# Minibinder mutations against a Clostridioides FliH/SctL family protein

Target, a FliH/SctL family protein from Clostridioides: MKNQANLILLQANEKMTEYIKEKNKEIVRLAINMASSVLKKHFEDEESMSDLLKQIIQDYEGSSSFIVRCNSFYKDNIEKEFELFKEETSLKSSVFVIADDSIDKGNAIIQKENGRIIVGIDCAMEKLKEELLGE

Starting minibinder: MDSLLLLAAGAAAVLLEFVLGMMRGDSETSDESYRRYARSIVRLLRRAEGDDDDDDDEEEVEEIARRLRRAQRN

Computed backbone of the complex, before any changes:
Amino acid sequence: MKNQANLILLQANEKMTEYIKEKNKEIVRLAINMASSVLKKHFEDEESMSDLLKQIIQDYEGSSSFIVRCNSFYKDNIEKEFELFKEETSLKSSVFVIADDSIDKGNAIIQKENGRIIVGIDCAMEKLKEELLGE
Amino acid sequence: MDSLLLLAAGAAAVLLEFVLGMMRGDSETSDESYRRYARSIVRLLRRAEGDDDDDDDEEEVEEIARRLRRAQRN
Repeated sequence: MKNQANLILLQANEKMTEYIKEKNKEIVRLAINMASSVLKKHFEDEESMSDLLKQIIQDYEGSSSFIVRCNSFYKDNIEKEFELFKEETSLKSSVFVIADDSIDKGNAIIQKENGRIIVGIDCAMEKLKEELLGE
Repeated sequence: MDSLLLLAAGAAAVLLEFVLGMMRGDSETSDESYRRYARSIVRLLRRAEGDDDDDDDEEEVEEIARRLRRAQRN
């Protein structure tokens, strides 16, 4: 008598646990999408990409050449800002921009001597989805 | 009332702060920082369940902290 009632309660608990896990994933997915939207708004500013690139490139010592592929929207600003930045900070690195409109705003590919760095909204969101949602 | 949407907005704010640090290349992200982000997310998820018990979530906090660390380091 009690064994069947206990089994039903255990099965209900297992089903509730799975339901809660799926609801948690939906909350996280929505949160990731909302964060992505805020970042896309941030990167509608022409100066947003050059600000990001300055932070990334400052960590590299010595004389290096960086080739940045990004949306044409950012090209003139990056070239202007890095000329000024080089004067202000004694930066030894050279930065060259290749406009590529197949790359959405908020993203960039930085080519350097030892490989490439993929930066921006889409790479960050895919890493979060993979690690938090298993997608 | 869309309390689910409000909780997701809170989680989005936590994730946004984390992602901005990741994109800026912050060189010193401590284990405690990952745990702090994870604890905020877990708390929000527990409120979505209607459960206000804050003190038994440590295993899930550590798991989410490990996942955030992997996202930043990969």

All structures and outcomes here are computed predictions, plausible but not verified by measurement.

## Nonpolar side chains across the three binder helices

Design 1. Flag on Leu45Ile: a large predicted loss of affinity relative to the parent, here the starting sequence. Leu45, in binder helix 2, rests against target Asn24 and Ile27, whereas the mutant has no reliable placement on the target. Isoleucine is the same size but branches closer to the backbone, so shape probably matters here. Leu45 stays.

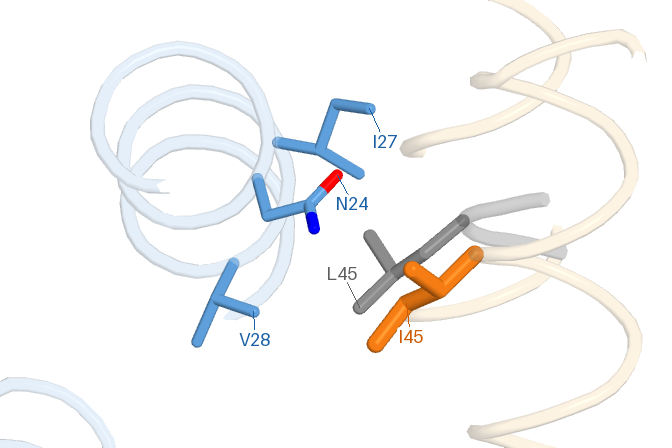
Leu45Ile, with the old side chain in gray, the new one in orange, and target Asn24, Ile27 and Val28 in blue. The close-ups each come from a single predicted structure, whose polar contacts are dashed; the description keeps to bonds found in a majority of the models.

Design 2. There is reason to expect that Leu68Glu makes binding much weaker than the parent's. Leu68, in binder helix 3, lies against target Leu132, and with glutamate the bound arrangement becomes uncertain. A carboxylate is likely a poor neighbor for leucine, which cannot replace the water around the charge. The mutation is dropped.

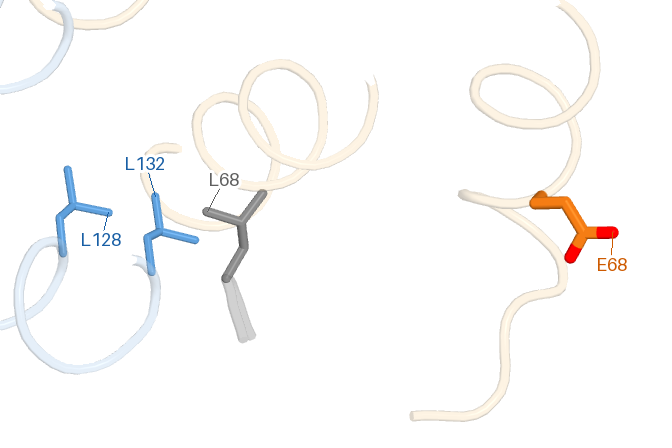
Leu68Glu laid onto the parent's pose, with target Leu128 and Leu132.

Design 3. The mutation under evaluation is Ala8Val, and the result is a predicted looser binder than the parent. Ala8, in binder helix 1, touches target Leu30. The mutant's pose is too uncertain to show a cause, but valine may crowd a close approach between helices, and it favors helix formation less than alanine does. Ala8 stays.

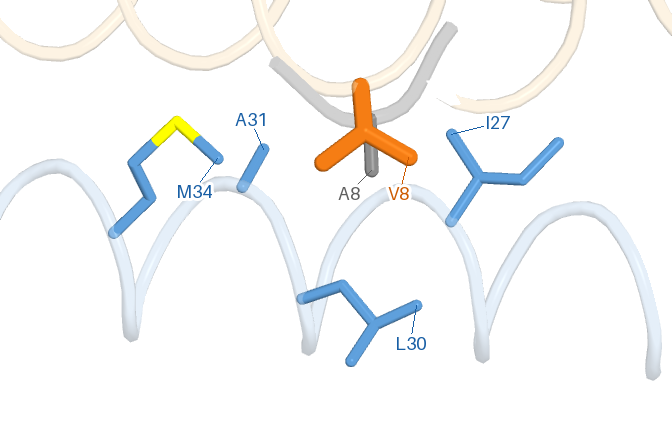
Ala8Val with target Ile27, Leu30, Ala31 and Met34.

Design 4. Flag on Leu68Ala: a large drop in computed affinity. Alanine removes most of the side chain that meets target Leu132, and no dependable complex emerges. Since a neutral replacement also fares badly, the loss of leucine's nonpolar bulk could explain both this result and the glutamate one. The parent is unchanged.

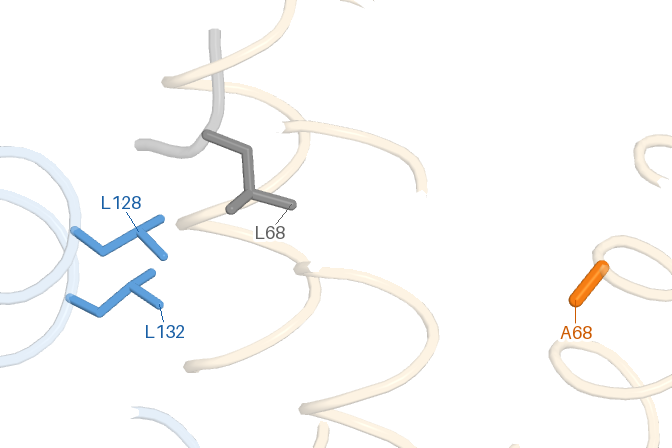
Leu68Ala laid onto the parent's pose, with target Leu128 and Leu132.

Design 5. Met23Leu is expected to weaken binding greatly. In the parent, Met23 of helix 1 reaches target Phe43, Leu52 and Gly120, while the mutant cannot be placed with confidence. Methionine's flexible, unbranched chain may fit among these residues in a way that the shorter, forked leucine cannot. Met23 stays.

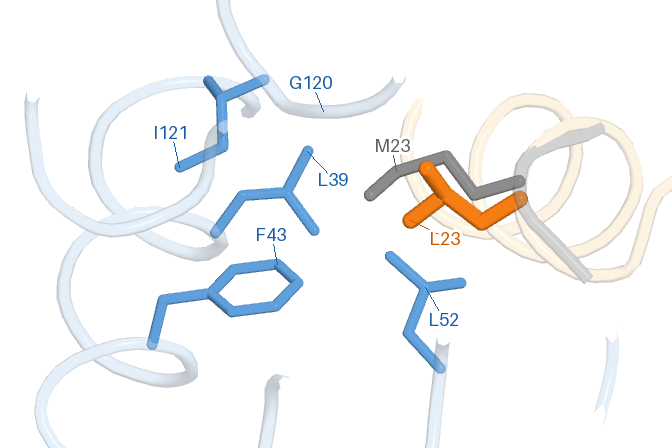
Leu23 of Met23Leu laid onto the parent's pose, with target Leu39, Phe43, Leu52, Gly120 and Ile121.

Design 6. With Leu45Met under evaluation, the binder is predicted to be far looser than the parent. Leucine's fit against target Asn24 and Ile27 gives way to an ill-defined binding mode. Methionine is nonpolar, as isoleucine is, which again suggests that hydrophobicity alone is not enough here. The mutation is dropped.

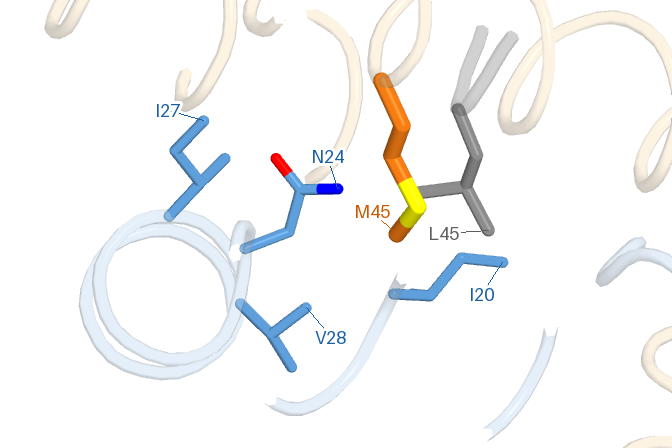
Leu45Met with target Ile20, Asn24, Ile27 and Val28.

Design 7. Flag on Leu16Thr: a predicted affinity gain. Leu16, in binder helix 1, contacts target Val38 and Leu39, and threonine keeps only Leu39. Nearby, binder Leu15 picks up target Leu128, while binder Val19 trades target Leu128 for Leu39. The smaller side chain may let the helix settle differently, at the price of a contact of its own. This design becomes the parent.

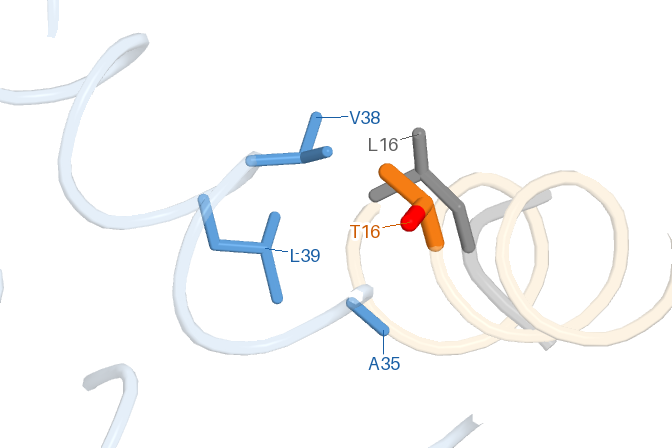
Leu16Thr with target Ala35, Val38 and Leu39.

## Helices 2 and 3 beside target Ile27 and Glu131

Design 8. There is reason to expect that Leu45Ile, now made in the Thr16 parent, makes binding much weaker. Leucine touches target Asn24 and Ile27, but isoleucine retains only Asn24. The lost nonpolar contact supports the idea that this position depends on side-chain shape and reach. Leu45 stays.

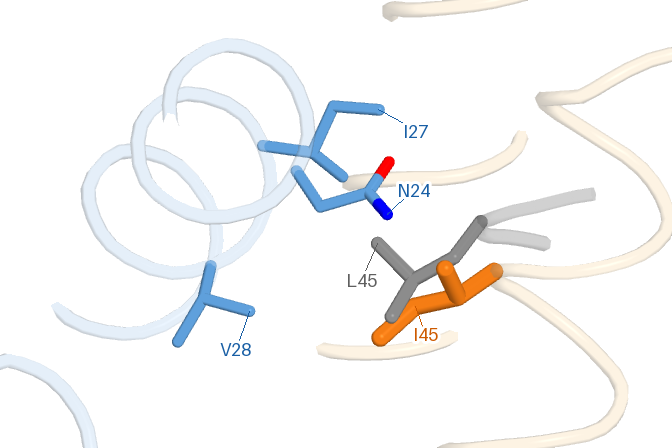
Leu45Ile with target Asn24, Ile27 and Val28.

Design 9. It is Arg67His that is evaluated, and the modelled binder is far looser than the parent. Arg67, in binder helix 3, lies along target Glu131. Histidine keeps that contact and adds hydrogen bonds to the glutamate's side chain and backbone. Elsewhere, binder Val19 regains target Leu128, but binder Leu15 loses it, and binder Leu68 parts from target Leu132. The new hydrogen bonds apparently do not pay for the disturbed nonpolar packing. Arg67 stays.

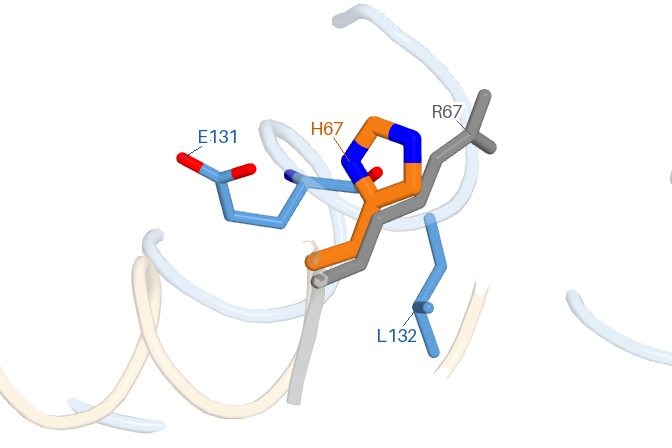
Arg67His with target Glu131 and Leu132.

## The middle of helix 1

Design 10. Flag on Ala12Thr: a large predicted affinity loss. Binder Ala12 sits against target Ala31, Met34 and Ala35, and threonine no longer touches Ala31. Alanines facing each other let helices approach closely, so a branched side chain with a hydroxyl is probably too bulky or too polar for this spot. The parent is unchanged.

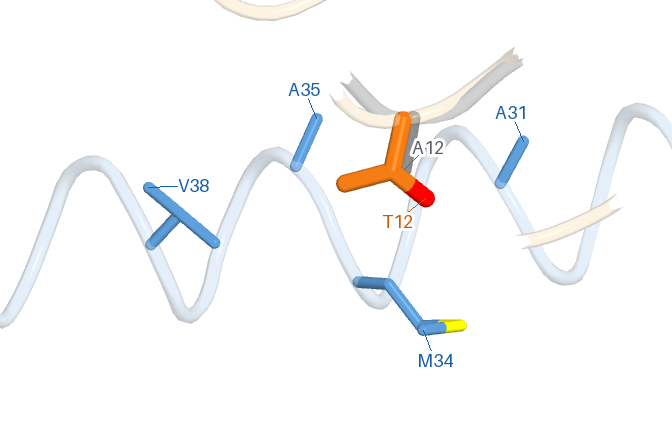
Ala12Thr with target Ala31, Met34, Ala35 and Val38.

Design 11. There is reason to expect that Val19Ala makes binding stronger. Binder Val19 presses on target Leu39 and Met125, whereas alanine only grazes these residues, Ala124 and Leu128. The gains appear farther along the helix: binder Met22 adds target Lys127 and Leu128, and binder Met23 adds target Leu39. Trimming the valine plausibly gives the methionines room to pack more fully. This design, carrying Thr16 and Ala19, becomes the parent.

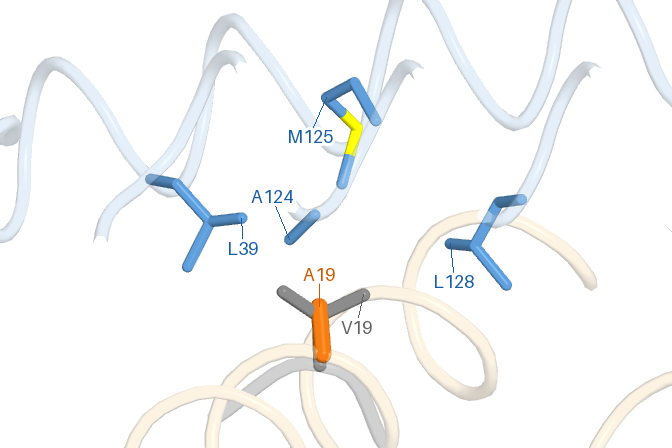
Val19Ala with target Leu39, Ala124, Met125 and Leu128.

## Along the target helix from Ile20 to Ala31

Design 12. The mutation evaluated is Glu49Gln, and the binder is predicted to be about as tight as the parent. At this helix 2 position, both side chains lean on target Ile20 and hydrogen-bond to target Asn24. An asparagine can pair with either a carboxylate or an amide, so the negative charge seems dispensable. The parent keeps Glu49.

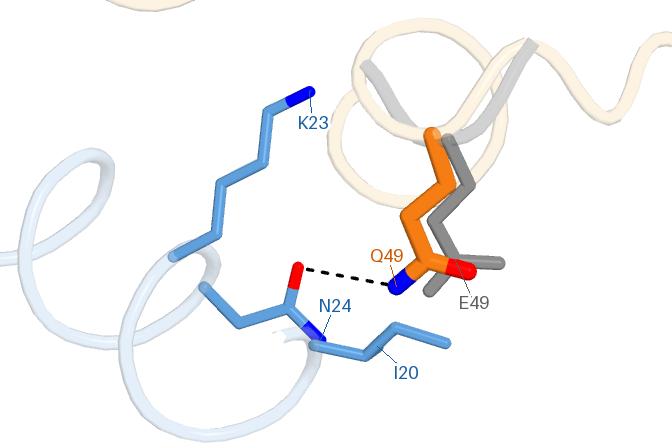
Glu49Gln with target Ile20, Lys23 and Asn24.

Design 13. Flag on Ala11Ile: a gain in computed affinity. Ala11, in binder helix 1, scarcely reaches target Ala31, while isoleucine packs against it. The larger nonpolar side chain probably fills spare room beside the small target residue, room that neighboring binder position 12 appears to lack. Ile11 joins Thr16 and Ala19 in the new parent.

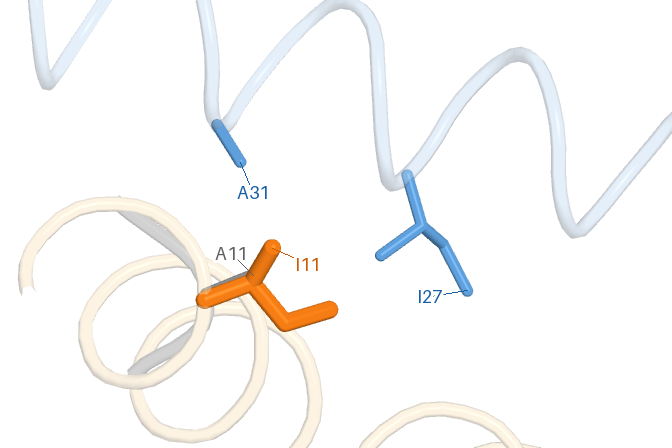
Ala11Ile with target Ile27 and Ala31.

## Around target Gln55, Glu131 and Asn24

Design 14. There is reason to expect that Arg24Tyr makes binding neither appreciably stronger nor weaker. Arg24, in binder helix 1, contacts target Leu52 and Gln55 and hydrogen-bonds to the latter. Tyrosine instead lies against target Phe43, Asp51 and Leu52, with hydrogen bonds to His42 and the Ser48 backbone. Binder Leu20 gains target His42, but binder Met23 loses target Leu52 and Ile121. These gains and losses may roughly cancel. Arg24 stays.

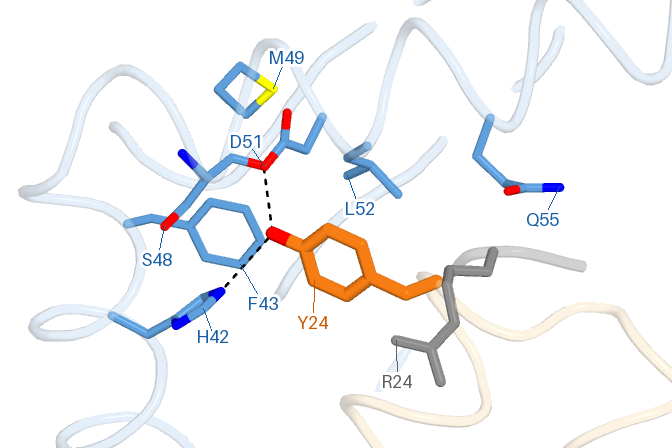
Arg24Tyr with target His42, Phe43, Ser48, Asp51, Leu52 and Gln55.

Design 15. It is Arg67Lys that is evaluated, and predicted binding is about level with the parent's. Lysine preserves arginine's contact with target Glu131 and also touches target Leu132. Together with the histidine result, this suggests that a long, flexible, positively charged side chain suits the position. The mutation is not carried forward.

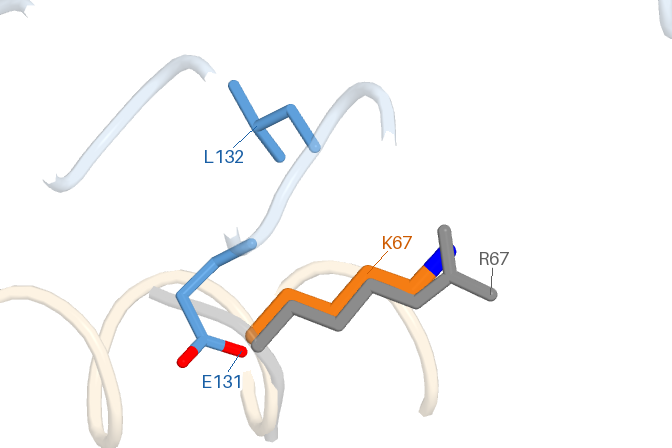
Arg67Lys with target Glu131 and Leu132.

Design 16. Flag on Arg46Lys: little or no predicted change in affinity. Arg46, in binder helix 2, only brushes target Asn24, and lysine makes no persistent contact with the target. A swap that preserves charge at the edge of the interface presumably has little to disturb. The parent keeps Arg46.

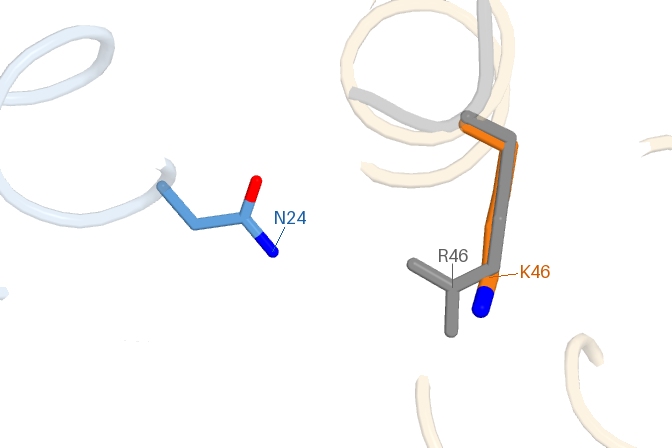
Arg46Lys with target Asn24.

Design 17. Leu45Trp is expected to make binding weaker. In this parent, Leu45 meets target Asn24, Ile27 and Val28. Tryptophan keeps Asn24 and Val28 and adds a hydrogen bond to Asn24, but gives up Ile27. Binder Leu7 gains target Ile27 and binder Leu15 gains target Leu132, while binder Glu49 loses both its contact with target Ile20 and its hydrogen bond to target Asn24. The bulky ring seems to displace its neighbor without reproducing leucine's fit. Leu45 stays.

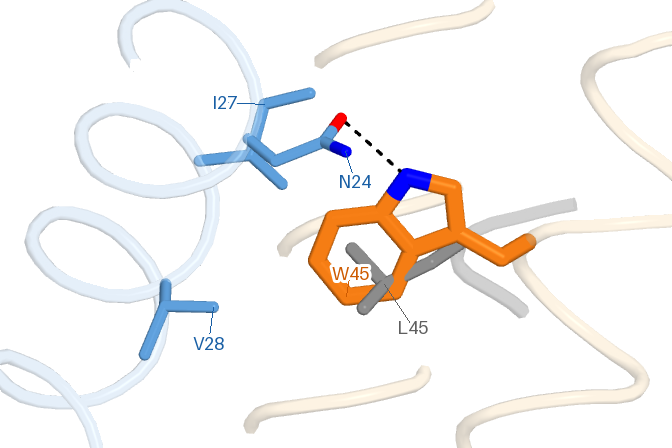
Leu45Trp with target Asn24, Ile27 and Val28.

## The whole interface

The best overall is design 13, which carries Ala11Ile, Leu16Thr and Val19Ala. It is predicted to bind far better than the starting minibinder, and its interface is modelled with confidence.

Final sequence: MDSLLLLAAGIAAVLTEFALGMMRGDSETSDESYRRYARSIVRLLRRAEGDDDDDDDEEEVEEIARRLRRAQRN

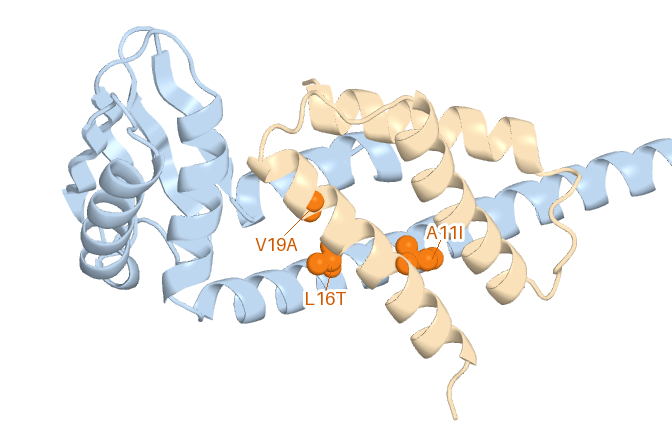
The final complex, with the target in pale blue, the binder in pale orange, and the side chains from Ala11Ile, Leu16Thr and Val19Ala as orange spheres.

The predictions favor a binder whose helix 1 presents a mostly nonpolar face with carefully graded side-chain sizes. Alanine is preferred to valine at binder positions 8 and 19 and to threonine at 12. Threonine does better than the larger leucine at 16, while 11 benefits from an isoleucine that reaches target Ala31. Position 23 favors flexible methionine over leucine beside target Phe43 and Leu52. Binder Leu4, Leu15, Phe18, Leu20 and Met22 complete this face, although their alternatives are untested.

On binder helix 2, the predictions favor leucine at 45, against target Asn24, Ile27 and Val28, and accept either glutamate or glutamine at 49 as a hydrogen-bond partner for target Asn24. On helix 3, they favor leucine at 68 against target Leu132, and arginine or lysine at 67 beside target Glu131, which also forms a salt bridge with binder Arg70. Tyrosine at binder position 24 and lysine at 46 are tolerated without clear benefit.

The modelled changes to avoid are branched replacements for binder Ala8 and Ala12, charging or trimming Leu68, histidine at 67, and swapping Leu45 or Met23 on the assumption that nonpolar residues are interchangeable. Added hydrogen bonds bring no predicted gain in the designs where they come at the expense of existing packing.